A minibinder against a bacterial cyclase domain protein

The starting design was a helical minibinder of 69 residues, which lay with its second helix across the loops and strands of an adenylate/guanylate cyclase domain-containing protein from a Deltaproteobacteria bacterium. All structures and binding outcomes described here were predicted by computation, and none was measured in an assay.

Target sequence: MTFREAELVLFTADLAGYARATAHMPPLEVAELLEGWYRELDAVIGRRGGRVVKYMGDGCLATFPTDRCLAAAEAATQLLDHRSATGLEIRVGVRIHLGIVAEGEVEVGADRRYDVFGSAVNDLFRMGGARSVLIIEPVYHRLPEDQRGSWHKHHVPAVYAWAR

Starting binder sequence: NELKELVMKYLEKFYTKEVEESGNTIEDPDIAYDLFVYYANQNDEYPLVEALGFDEDVFFEVYEEYMNQ

Folding the sequences together gives this model.
């Protein structure tokens, strides 16, 4: 198995308050909720040239090519609220980072899966939270100037937030 | 009670730094929450971040009190 280093746009989406919303939900109902959510993630991200690397509980890890920061930002703002099949509306949080990762096919037993690795992935997940869209400054600066107006800079930590 | 005091302590620290650095206040509570969590993670405040993962309502209760001072 050969891995390669690449610079990628790194993207996570998560559901706000997922644990509380599902705490008393039967497991089959949780599965249906997540399946609908995963299908939306696949469609929204994939339609914009992104790749869902994996699904993890109430969220996903995805990548975009570095020349698709706008597409990633548009995917994020399209996802702002998820409506389940039963009509439950759940706020979505998105984080977008940019960094060098090792990427490639991981083979464990009979399973072969694409994945990405490196401190940039850890940095993405350390952004945390799930109630807003946050992007790091390098991602913001790759947006066309006429698309930057709804992003507001914050200094602690240094990051840009989407104004709903 | 102890979680509320911890949240208030770190909220005061975080918000003072954000206002000092940016010169602006944060008016959207959802953005404030996410920035607070991000700040806490960057400073390795794992007990606070973990506790908020179980009960984020404590943040919003304390945030309301803080903003109404």
């Amino acid at each position: 198995m050969t891995f390669r280093e690449a610079e990628l746009v790194l993207f996570t989406a998560d559901l706000a308050g997922y644990a509380r919303a599902t705490a008393h939900m039967p497991p089959l109902e949780v599965a249906e909720l997540l399946e609908g959510w995963y299908r939306e993630l696949d469609a929204v991200i994939g339609r914009r040239g992104g790749r869902v690397v994996k699904y993890m509980g109430d969220g996903c890890l995805a990548t975009f090519p570095t020349d698709r920061c706008l597409a990633a930002a548009e995917a994020a703002t399209q996802l702002l609220d998820h409506r389940s099949a039963t009509g439950l509306e759940i706020r979505v949080g998105v984080r977008i980072h940019l960094g060098i990762v090792a990427e490639g096919e991981v083979e464990v037993g009979a399973d072969r899966r694409y994945d990405v690795f490196g401190s940039a992935v850890n940095d993405l997940f350390r952004m945390g939270g799930a109630r807003s869209v946050l992007i790091i400054e390098p991602v913001y600066h790759r947006l066309p100037e006429d698309q930057r107006g709804s992003w507001h800079k914050h200094h602690v930590p240094a990051v840009y937030a989407w104004a709903r | 009670n102890e979680l509320k005091e911890l949240v208030m302590k770190y909220l005061e620290k975080f918000y003072t730094k954000e206002v000092e650095e940016s010169g602006n206040t944060i008016e959207d509570p959802d953005i404030a929450y996410d920035l607070f969590v991000y700040y806490a993670n960057q400073n390795d405040e794992y007990p606070l971040v973990e506790a908020l993962g179980f009960d984020e309502d404590v943040f919003f209760e304390v945030y309301e009190e803080y903003m109404n001072q």

In the middle of that helix, the binder's Asp34 formed a salt bridge with target Arg95 and hydrogen bonds with the target backbone from Ala130 to Ser132 and the Ser132 side chain. Further along, binder Leu35 and Tyr38 rested against target Pro157, and binder Asn41 hydrogen-bonded to target Arg126. The first helix brought Phe14 and Glu18 up to the target's His154 to Val156 segment, while the binder's Asp30, Glu56 and Asp57 paired with target arginines.

The first variant combined Asp34Asn with Asp55Glu and was predicted to impair binding severely. It could not be placed reliably on the target. Binder Asp55 had only grazed target Arg20, so the likelier cause was Asp34Asn, which kept the side chain's shape but removed the charge that suited an arginine and a run of backbone NH groups. The starting design remained the template, the best design so far and the basis for the next variant.

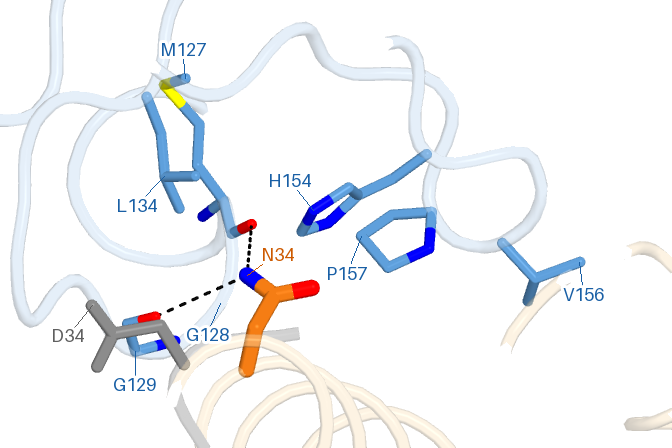
Asp34Asn, with the old side chain in gray, the new one in orange and target residues, including Gly128, Gly129 and Leu134, in blue. Here and below, any dashes link polar atoms that lie close in one sampled model; the description keeps to bonds found in a majority of the models.

With Asn24Glu and Glu45Leu, the modelled interface improved. Neither position, in a binder loop and the third helix respectively, held a lasting contact with the target before or after, although binder Tyr38 now also leaned on target Arg126. The benefit was presumably indirect, and both mutations entered the template.

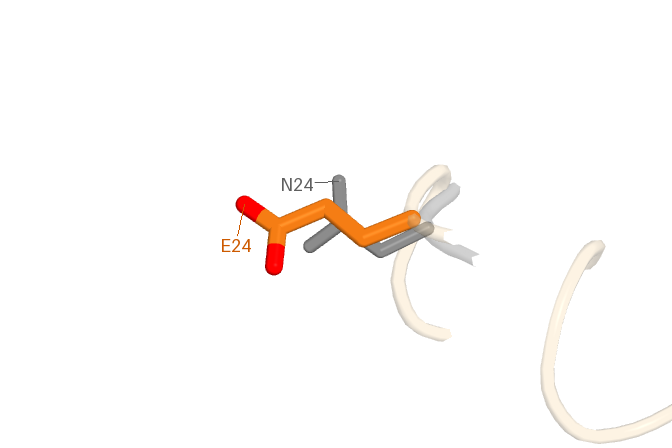
Asn24Glu, with no target residue near enough to be drawn.

Ile31Val together with Asp34Gln scored far below the new template, and no dependable binding mode emerged. Binder Ile31 had rested on target Ala161, and valine shortened it by a carbon. Glutamine at 34 was both neutral and longer than aspartate, probably a poor match for the target loop around Arg131.

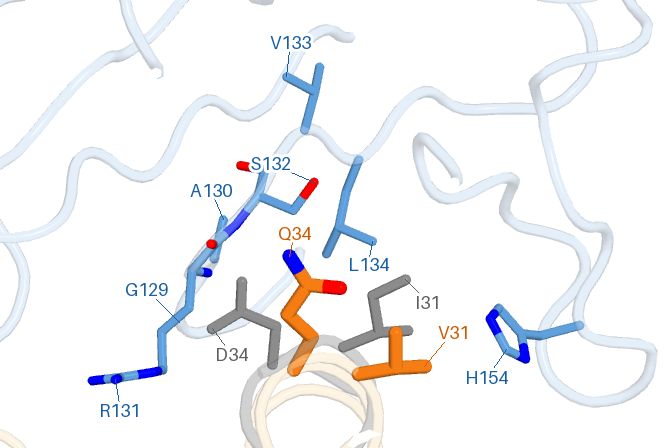
Asp34Gln and Ile31Val beside target residues Gly129 to Leu134 and His154.

The next variant carried Glu18Gln, Tyr33Trp, Asp34Thr and Tyr39Ser, and the predicted effect was negative. Binder Thr34 kept a hydrogen bond to the backbone of target Arg131 but gave up the salt bridge and the rest of the aspartate's polar network. The binder shifted: its Gln18 moved to target His152, its Ser39 bonded to target His154, and its Trp33 spread over target Gly129 to Arg131. These new contacts apparently did not repay the losses.

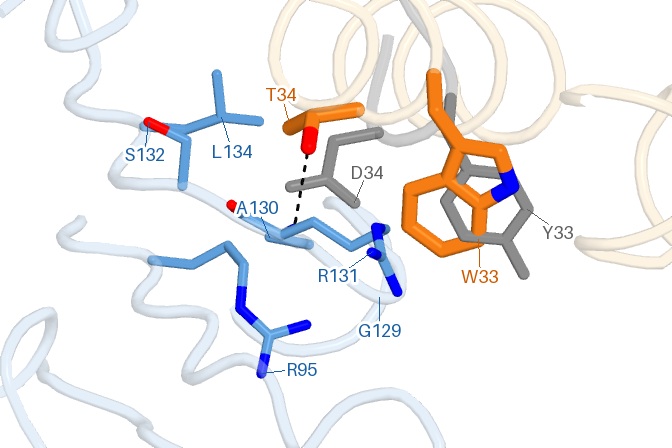
Asp34Thr and Tyr33Trp with target Arg95, Gly129 to Ser132 and Leu134.

Leu48Lys and Phe60Tyr were predicted to diminish binding. In the binder's fourth helix, Tyr60 stayed against target Arg131 and added a hydrogen bond to it, while binder Glu18 lost its bond to the backbone of target Val156. Position 48 made no persistent target contact with either side chain. A lysine there may have unsettled the binder's own packing, but the contacts left the cause open.

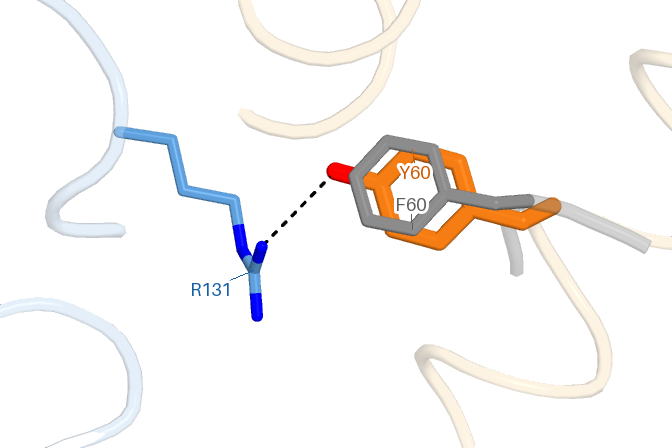
Phe60Tyr next to target Arg131.

When Tyr33Gln, Leu35Ile and Asp55Glu were made together, the modelled interface deteriorated sharply, leaving the binder's position uncertain. In the template, Tyr33 had lain against target Arg131, Leu35 had fitted among target Leu134, His154 and Pro157, and Asp55 had paired with target Arg20. Losing the aromatic ring could have mattered, as could moving the branch of residue 35 closer to the helix backbone.

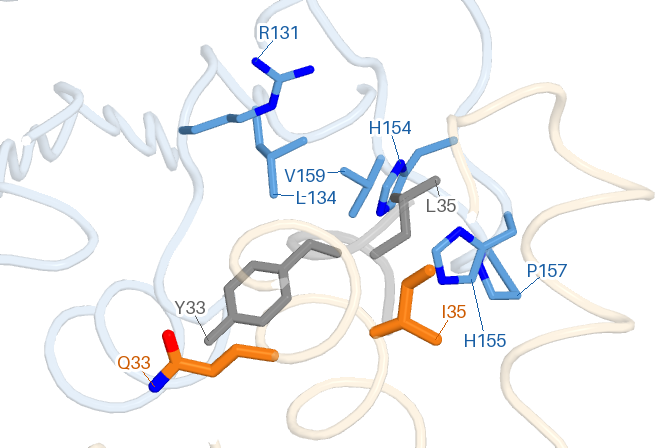
Leu35Ile and Tyr33Gln among target residues including Arg131, Leu134, His154 and Pro157.

Glu12Lys, Ala40Leu and Ala51Pro were predicted to boost binding. None of these positions engaged the target consistently, yet binder Ile31 gained contact with target His154, and binder Tyr39 and Gln42 settled against target Pro157. Changes within the binder may have adjusted how its second helix was seated. All three mutations were carried forward.

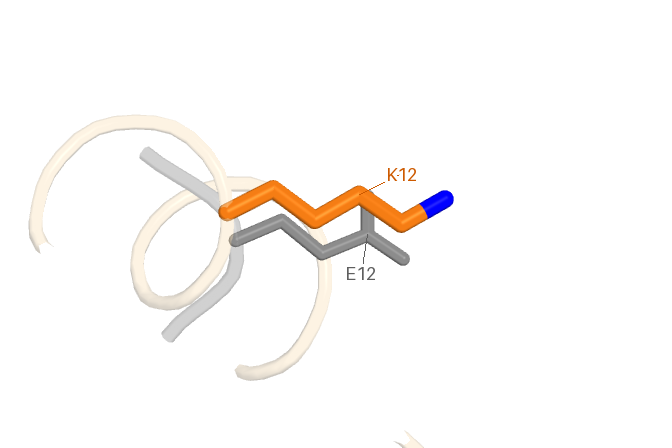
Glu12Lys, with no target residue within drawing distance.

A variant with Glu18Tyr, Ile31Ala and Leu35Ala scored far below this template. Binder Tyr18 still lay against target His154 and Val156, but without the glutamate's hydrogen bonds. Binder Ala31 no longer reached target Ala161, and Ala35 fell short of target Pro157. Cutting back two neighbouring hydrophobic side chains plausibly left this patch underfilled, though their effect was not separated from that of the tyrosine.

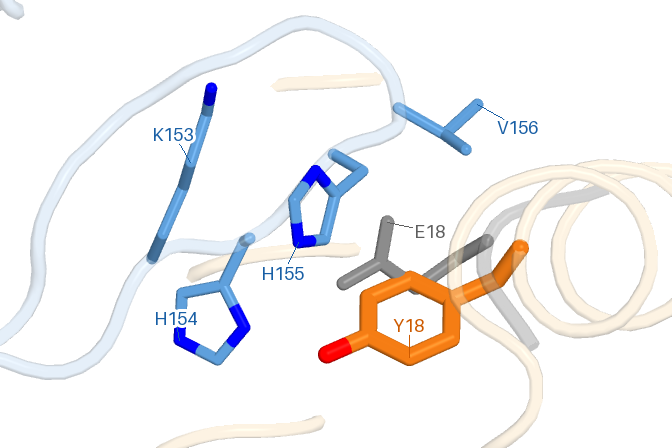
Glu18Tyr alongside target Lys153 to Val156.

For Glu18Met with Phe60Tyr, the predicted effect was about neutral, and the template was kept. Binder Met18 traded the glutamate's hydrogen bonds for nonpolar contact with target Val156 and Pro157, and binder Tyr60 hydrogen-bonded to target Arg131 instead of packing against it. Unless the two mutations offset each other, the polar contacts of Glu18 were replaceable.

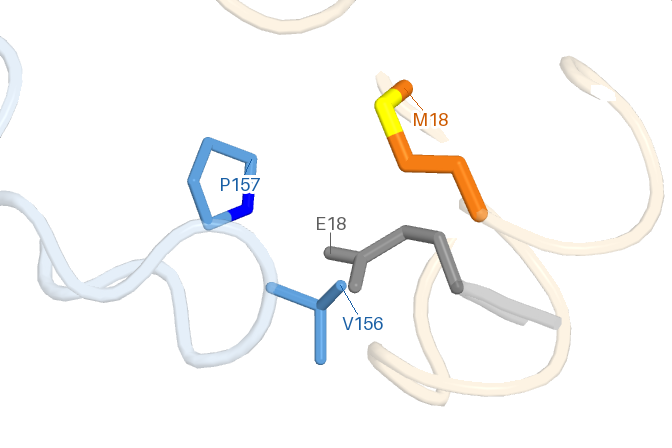
Glu18Met near target Val156 and Pro157, with the old binder laid onto the new pose.

Phe14Trp, Ile26Thr, Asn41Lys and Glu56Arg were together predicted to diminish binding greatly. Binder Arg56 put a positive charge beside target Arg131, where there had been a salt bridge. Binder Lys41 kept the hydrogen bond made by its own backbone but lost the one to the backbone of target Arg126. Both changes looked costly, and a new bond from binder Trp14 to the backbone of target Val156 evidently did not compensate.

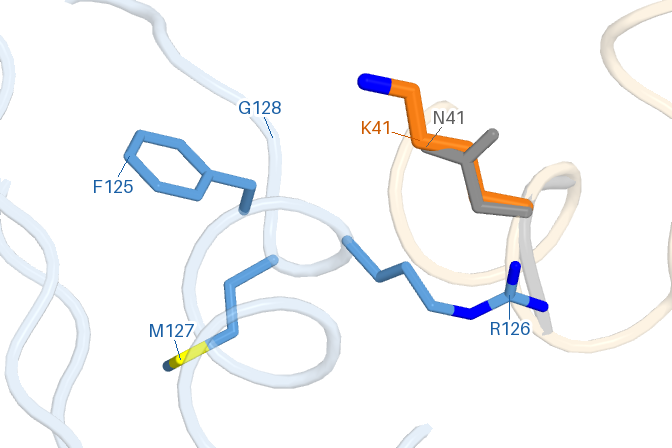
Asn41Lys beside target Phe125 to Gly128.

Pairing Tyr33Gln with Tyr38Leu had a strongly negative predicted effect. The new side chains kept the old partners, target Arg131 for Gln33 and target Met127, Pro157 and Val159 for Leu38. Elsewhere, however, the binder's Phe14, Ile31 and Tyr39 lost contacts along target His154 to Pro157. The aromatic rings probably supplied a breadth of surface that smaller residues could not.

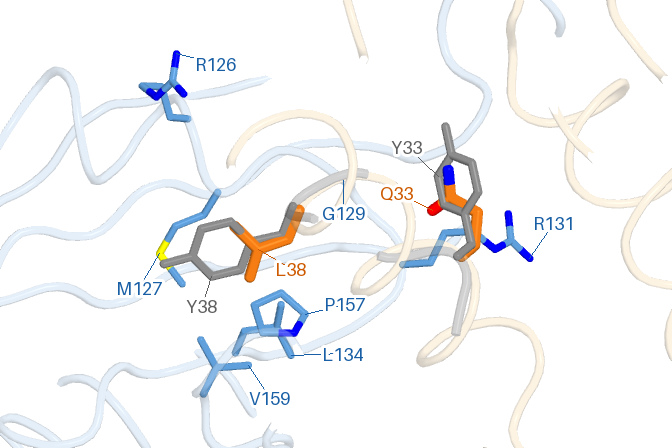
Tyr38Leu and Tyr33Gln with target residues including Met127, Arg131, Pro157 and Val159.

The combination of Tyr33Phe, Asn41Gln and Asp57Glu scored below the template. Binder Phe33 still covered target Arg131, and binder Glu57 still paired with target Arg20. The clearest local loss was the hydrogen bond from residue 41 to the backbone of target Arg126, suggesting that glutamine's extra methylene carried the amide out of position.

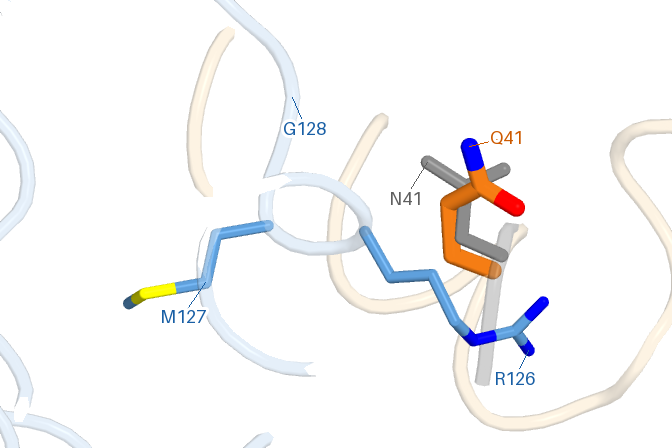
Asn41Gln next to target Arg126, Met127 and Gly128.

With Phe14Met, Asp30Trp, Tyr38Phe and Asn41Lys, the modelled interface deteriorated badly. Binder Trp30 touched target Arg91 and Arg131 but could not replace the aspartate's salt bridges, and binder Lys41 made no hydrogen bond to target Arg126. Since the binder's Met14 and Phe38 retained their nonpolar partners, the lost polar interactions were the more likely explanation.

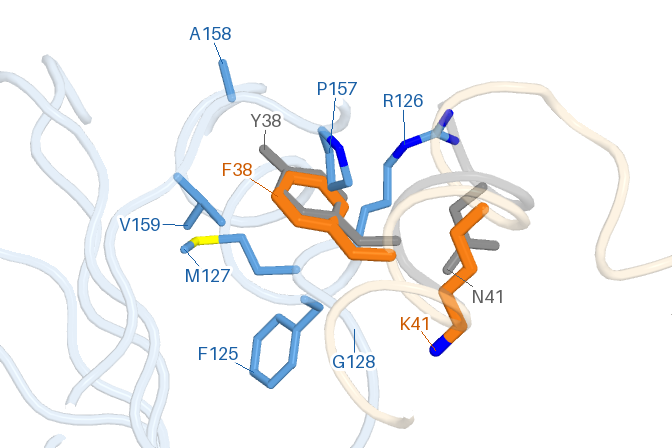
Tyr38Phe and Asn41Lys with target Phe125 to Gly128 and Pro157 to Val159.

Asp30Ser, Asp34Ser, Leu35Phe and Glu56Gln came next and were predicted to impair binding heavily. No trustworthy arrangement of the complex was found. The variant had shed the carboxylates facing target Arg91, Arg95 and Arg131 and put a bulkier ring where leucine had met target His154 and Pro157. Either lost charge pairing or crowding could have been responsible.

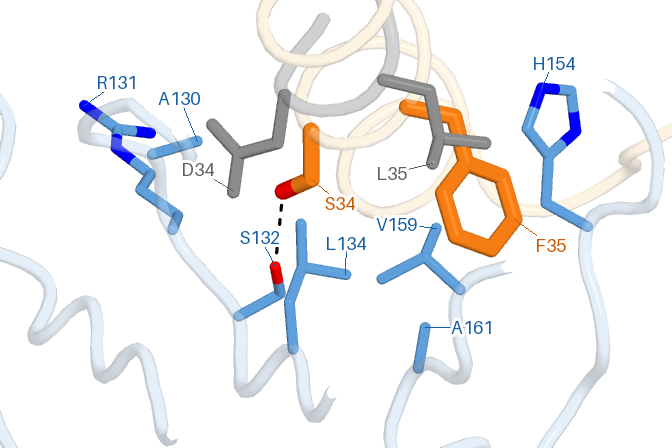
Asp34Ser and Leu35Phe near target residues including Ala130 to Ser132, Leu134 and His154.

Asn41Tyr with Phe60Asn scored far below the template. Binder Tyr41 reached target Gly128 but, like lysine and glutamine before it, did not bond to the backbone of target Arg126. Binder Asn60 offered target Arg131 a hydrogen bond in place of an aromatic face. Tyr60 had made a similar exchange in a neutral variant, which pointed tentatively to position 41.

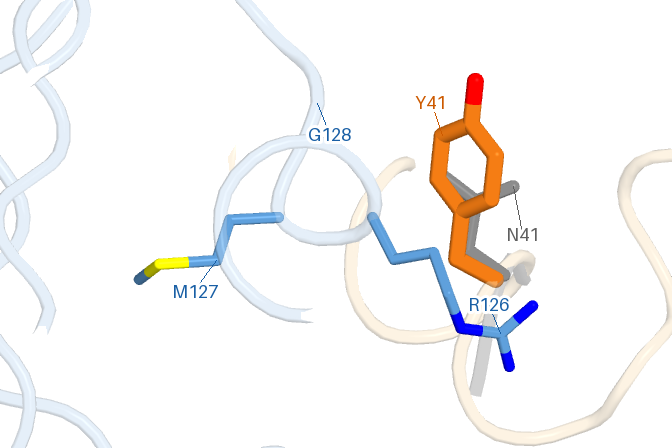
Asn41Tyr beside target Arg126 to Gly128.

Tyr33Phe, Glu56Asp, Tyr66Leu and Met67Ala left predicted binding essentially unchanged and were not adopted. Binder Phe33 stayed on target Arg131, so the tyrosine hydroxyl seemed dispensable. Binder Asp56 preserved the salt bridge to that arginine and also paired with target Arg20. Positions 66 and 67, near the binder's C terminus, had no regular contact with the target in either form.

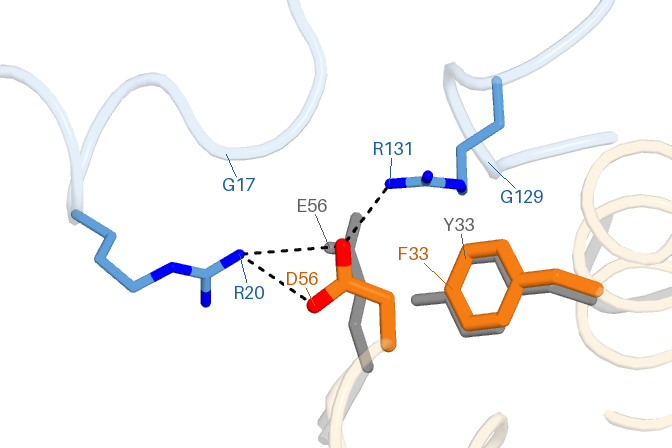
Glu56Asp and Tyr33Phe with target Gly17, Arg20, Gly129 and Arg131.

For Phe14Pro, Ile26Phe, Leu35Ile and Asn41Ser, the predicted effect was large and negative, with no well-defined placement on the target. Proline removed the ring that had met target Val156 and may have distorted the binder's first helix. Leu35Ile had also appeared in an earlier variant that could not be placed, but never alone, and serine at 41 may have been too short to do the asparagine's job.

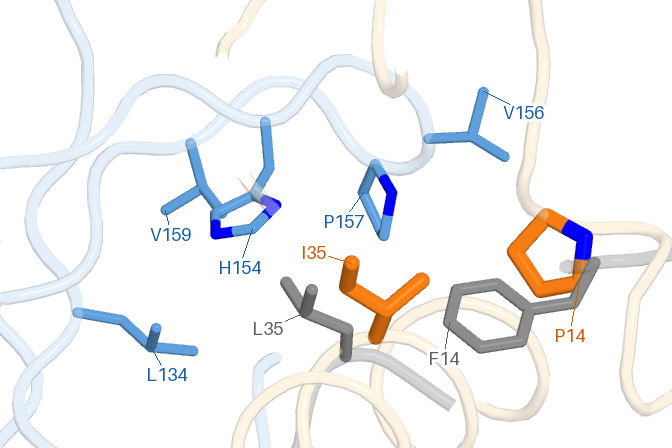
Leu35Ile and Phe14Pro near target Leu134, His154, Val156, Pro157 and Val159, with the variant laid onto the earlier design's pose.

Glu21Trp and Gln42Asp were predicted to impair binding. Binder Trp21 touched target His155 but not Val156, whereas the glutamate had reached both. Binder Asp42 remained against target Pro157, while binder Leu35 lost contact with that proline. A charge beside this nonpolar patch may have been unfavourable, although the contacts gave no firm answer.

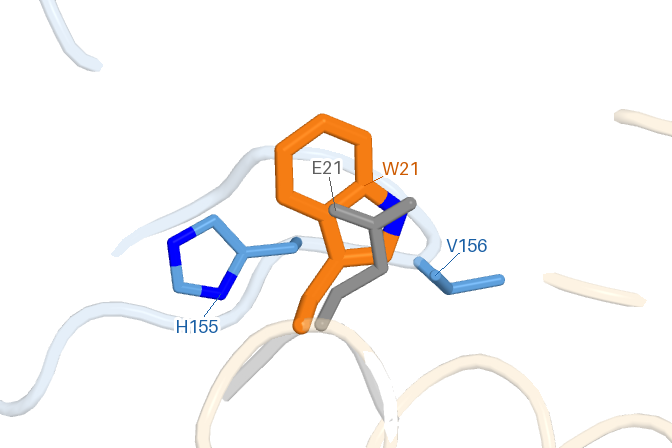
Glu21Trp next to target His155 and Val156.

A variant bearing Tyr10Leu, Glu18Tyr, Glu20Lys and Ile31Val was predicted to improve binding and became the template. Binder Tyr18 lay against target His154 and Val156 and hydrogen-bonded to the histidine, and binder Val31 kept contact with target His154 and Ala161. Binder positions 10 and 20 had no stable target partner. No single mutation could be credited, but the result suggested that the earlier variants containing Glu18Tyr or Ile31Val had suffered mainly from their accompanying mutations.

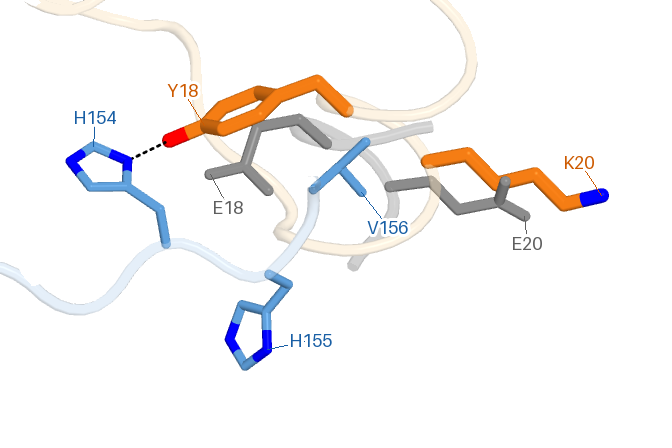
Glu18Tyr and Glu20Lys alongside target His154, His155 and Val156.

That variant was the best design overall. It scored far above the starting design, with a confidently modelled interface, and carried Tyr10Leu, Glu12Lys, Glu18Tyr, Glu20Lys, Asn24Glu, Ile31Val, Ala40Leu, Glu45Leu and Ala51Pro.

Final binder sequence: NELKELVMKLLKKFYTKYVKESGETIEDPDVAYDLFVYYLNQNDLYPLVEPLGFDEDVFFEVYEEYMNQ

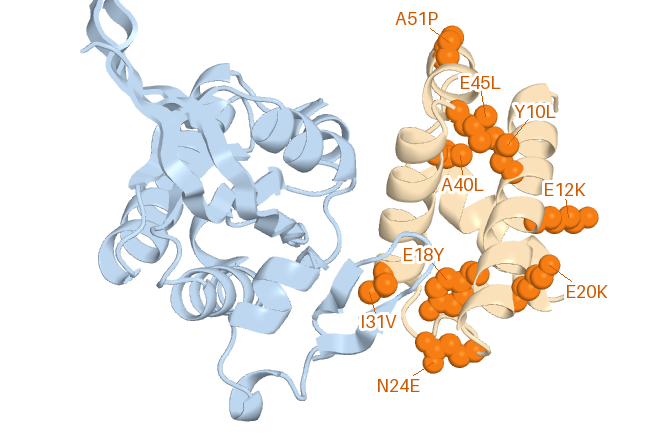
The whole final complex, with the target in pale blue, the binder in pale orange and the side chains that differ from the start as orange spheres.

Because mutations always came in groups, the preferences of individual positions remained inferences. The predictions favoured a second helix that presented Asp34 to target Arg95 and the Ala130 to Ser132 backbone, and Asn41 to target Arg126. Every variant that replaced either scored lower, even with a close chemical relative. Around them, the favoured binder side chains were a leucine at 35 against target His154 and Pro157, valine or isoleucine at 31 against target Ala161, and a tyrosine at 38 over target Met127, Pro157 and Val159.

For the target's Arg20, Arg91 and Arg131, the predictions favoured acidic residues at binder positions 30 and 55 to 57, with aromatic rings at 33 and 60 against target Arg131. There was more freedom at binder position 18, and the gains came from variants that altered the rim or sites away from the interface while preserving its centre. The changes to avoid, on these predictions, were neutralising or reversing the acids that faced arginines, replacing the central aromatic rings with smaller side chains, reshaping Leu35, and disturbing the short polar side chains at 34 and 41 that bonded to the target's backbone.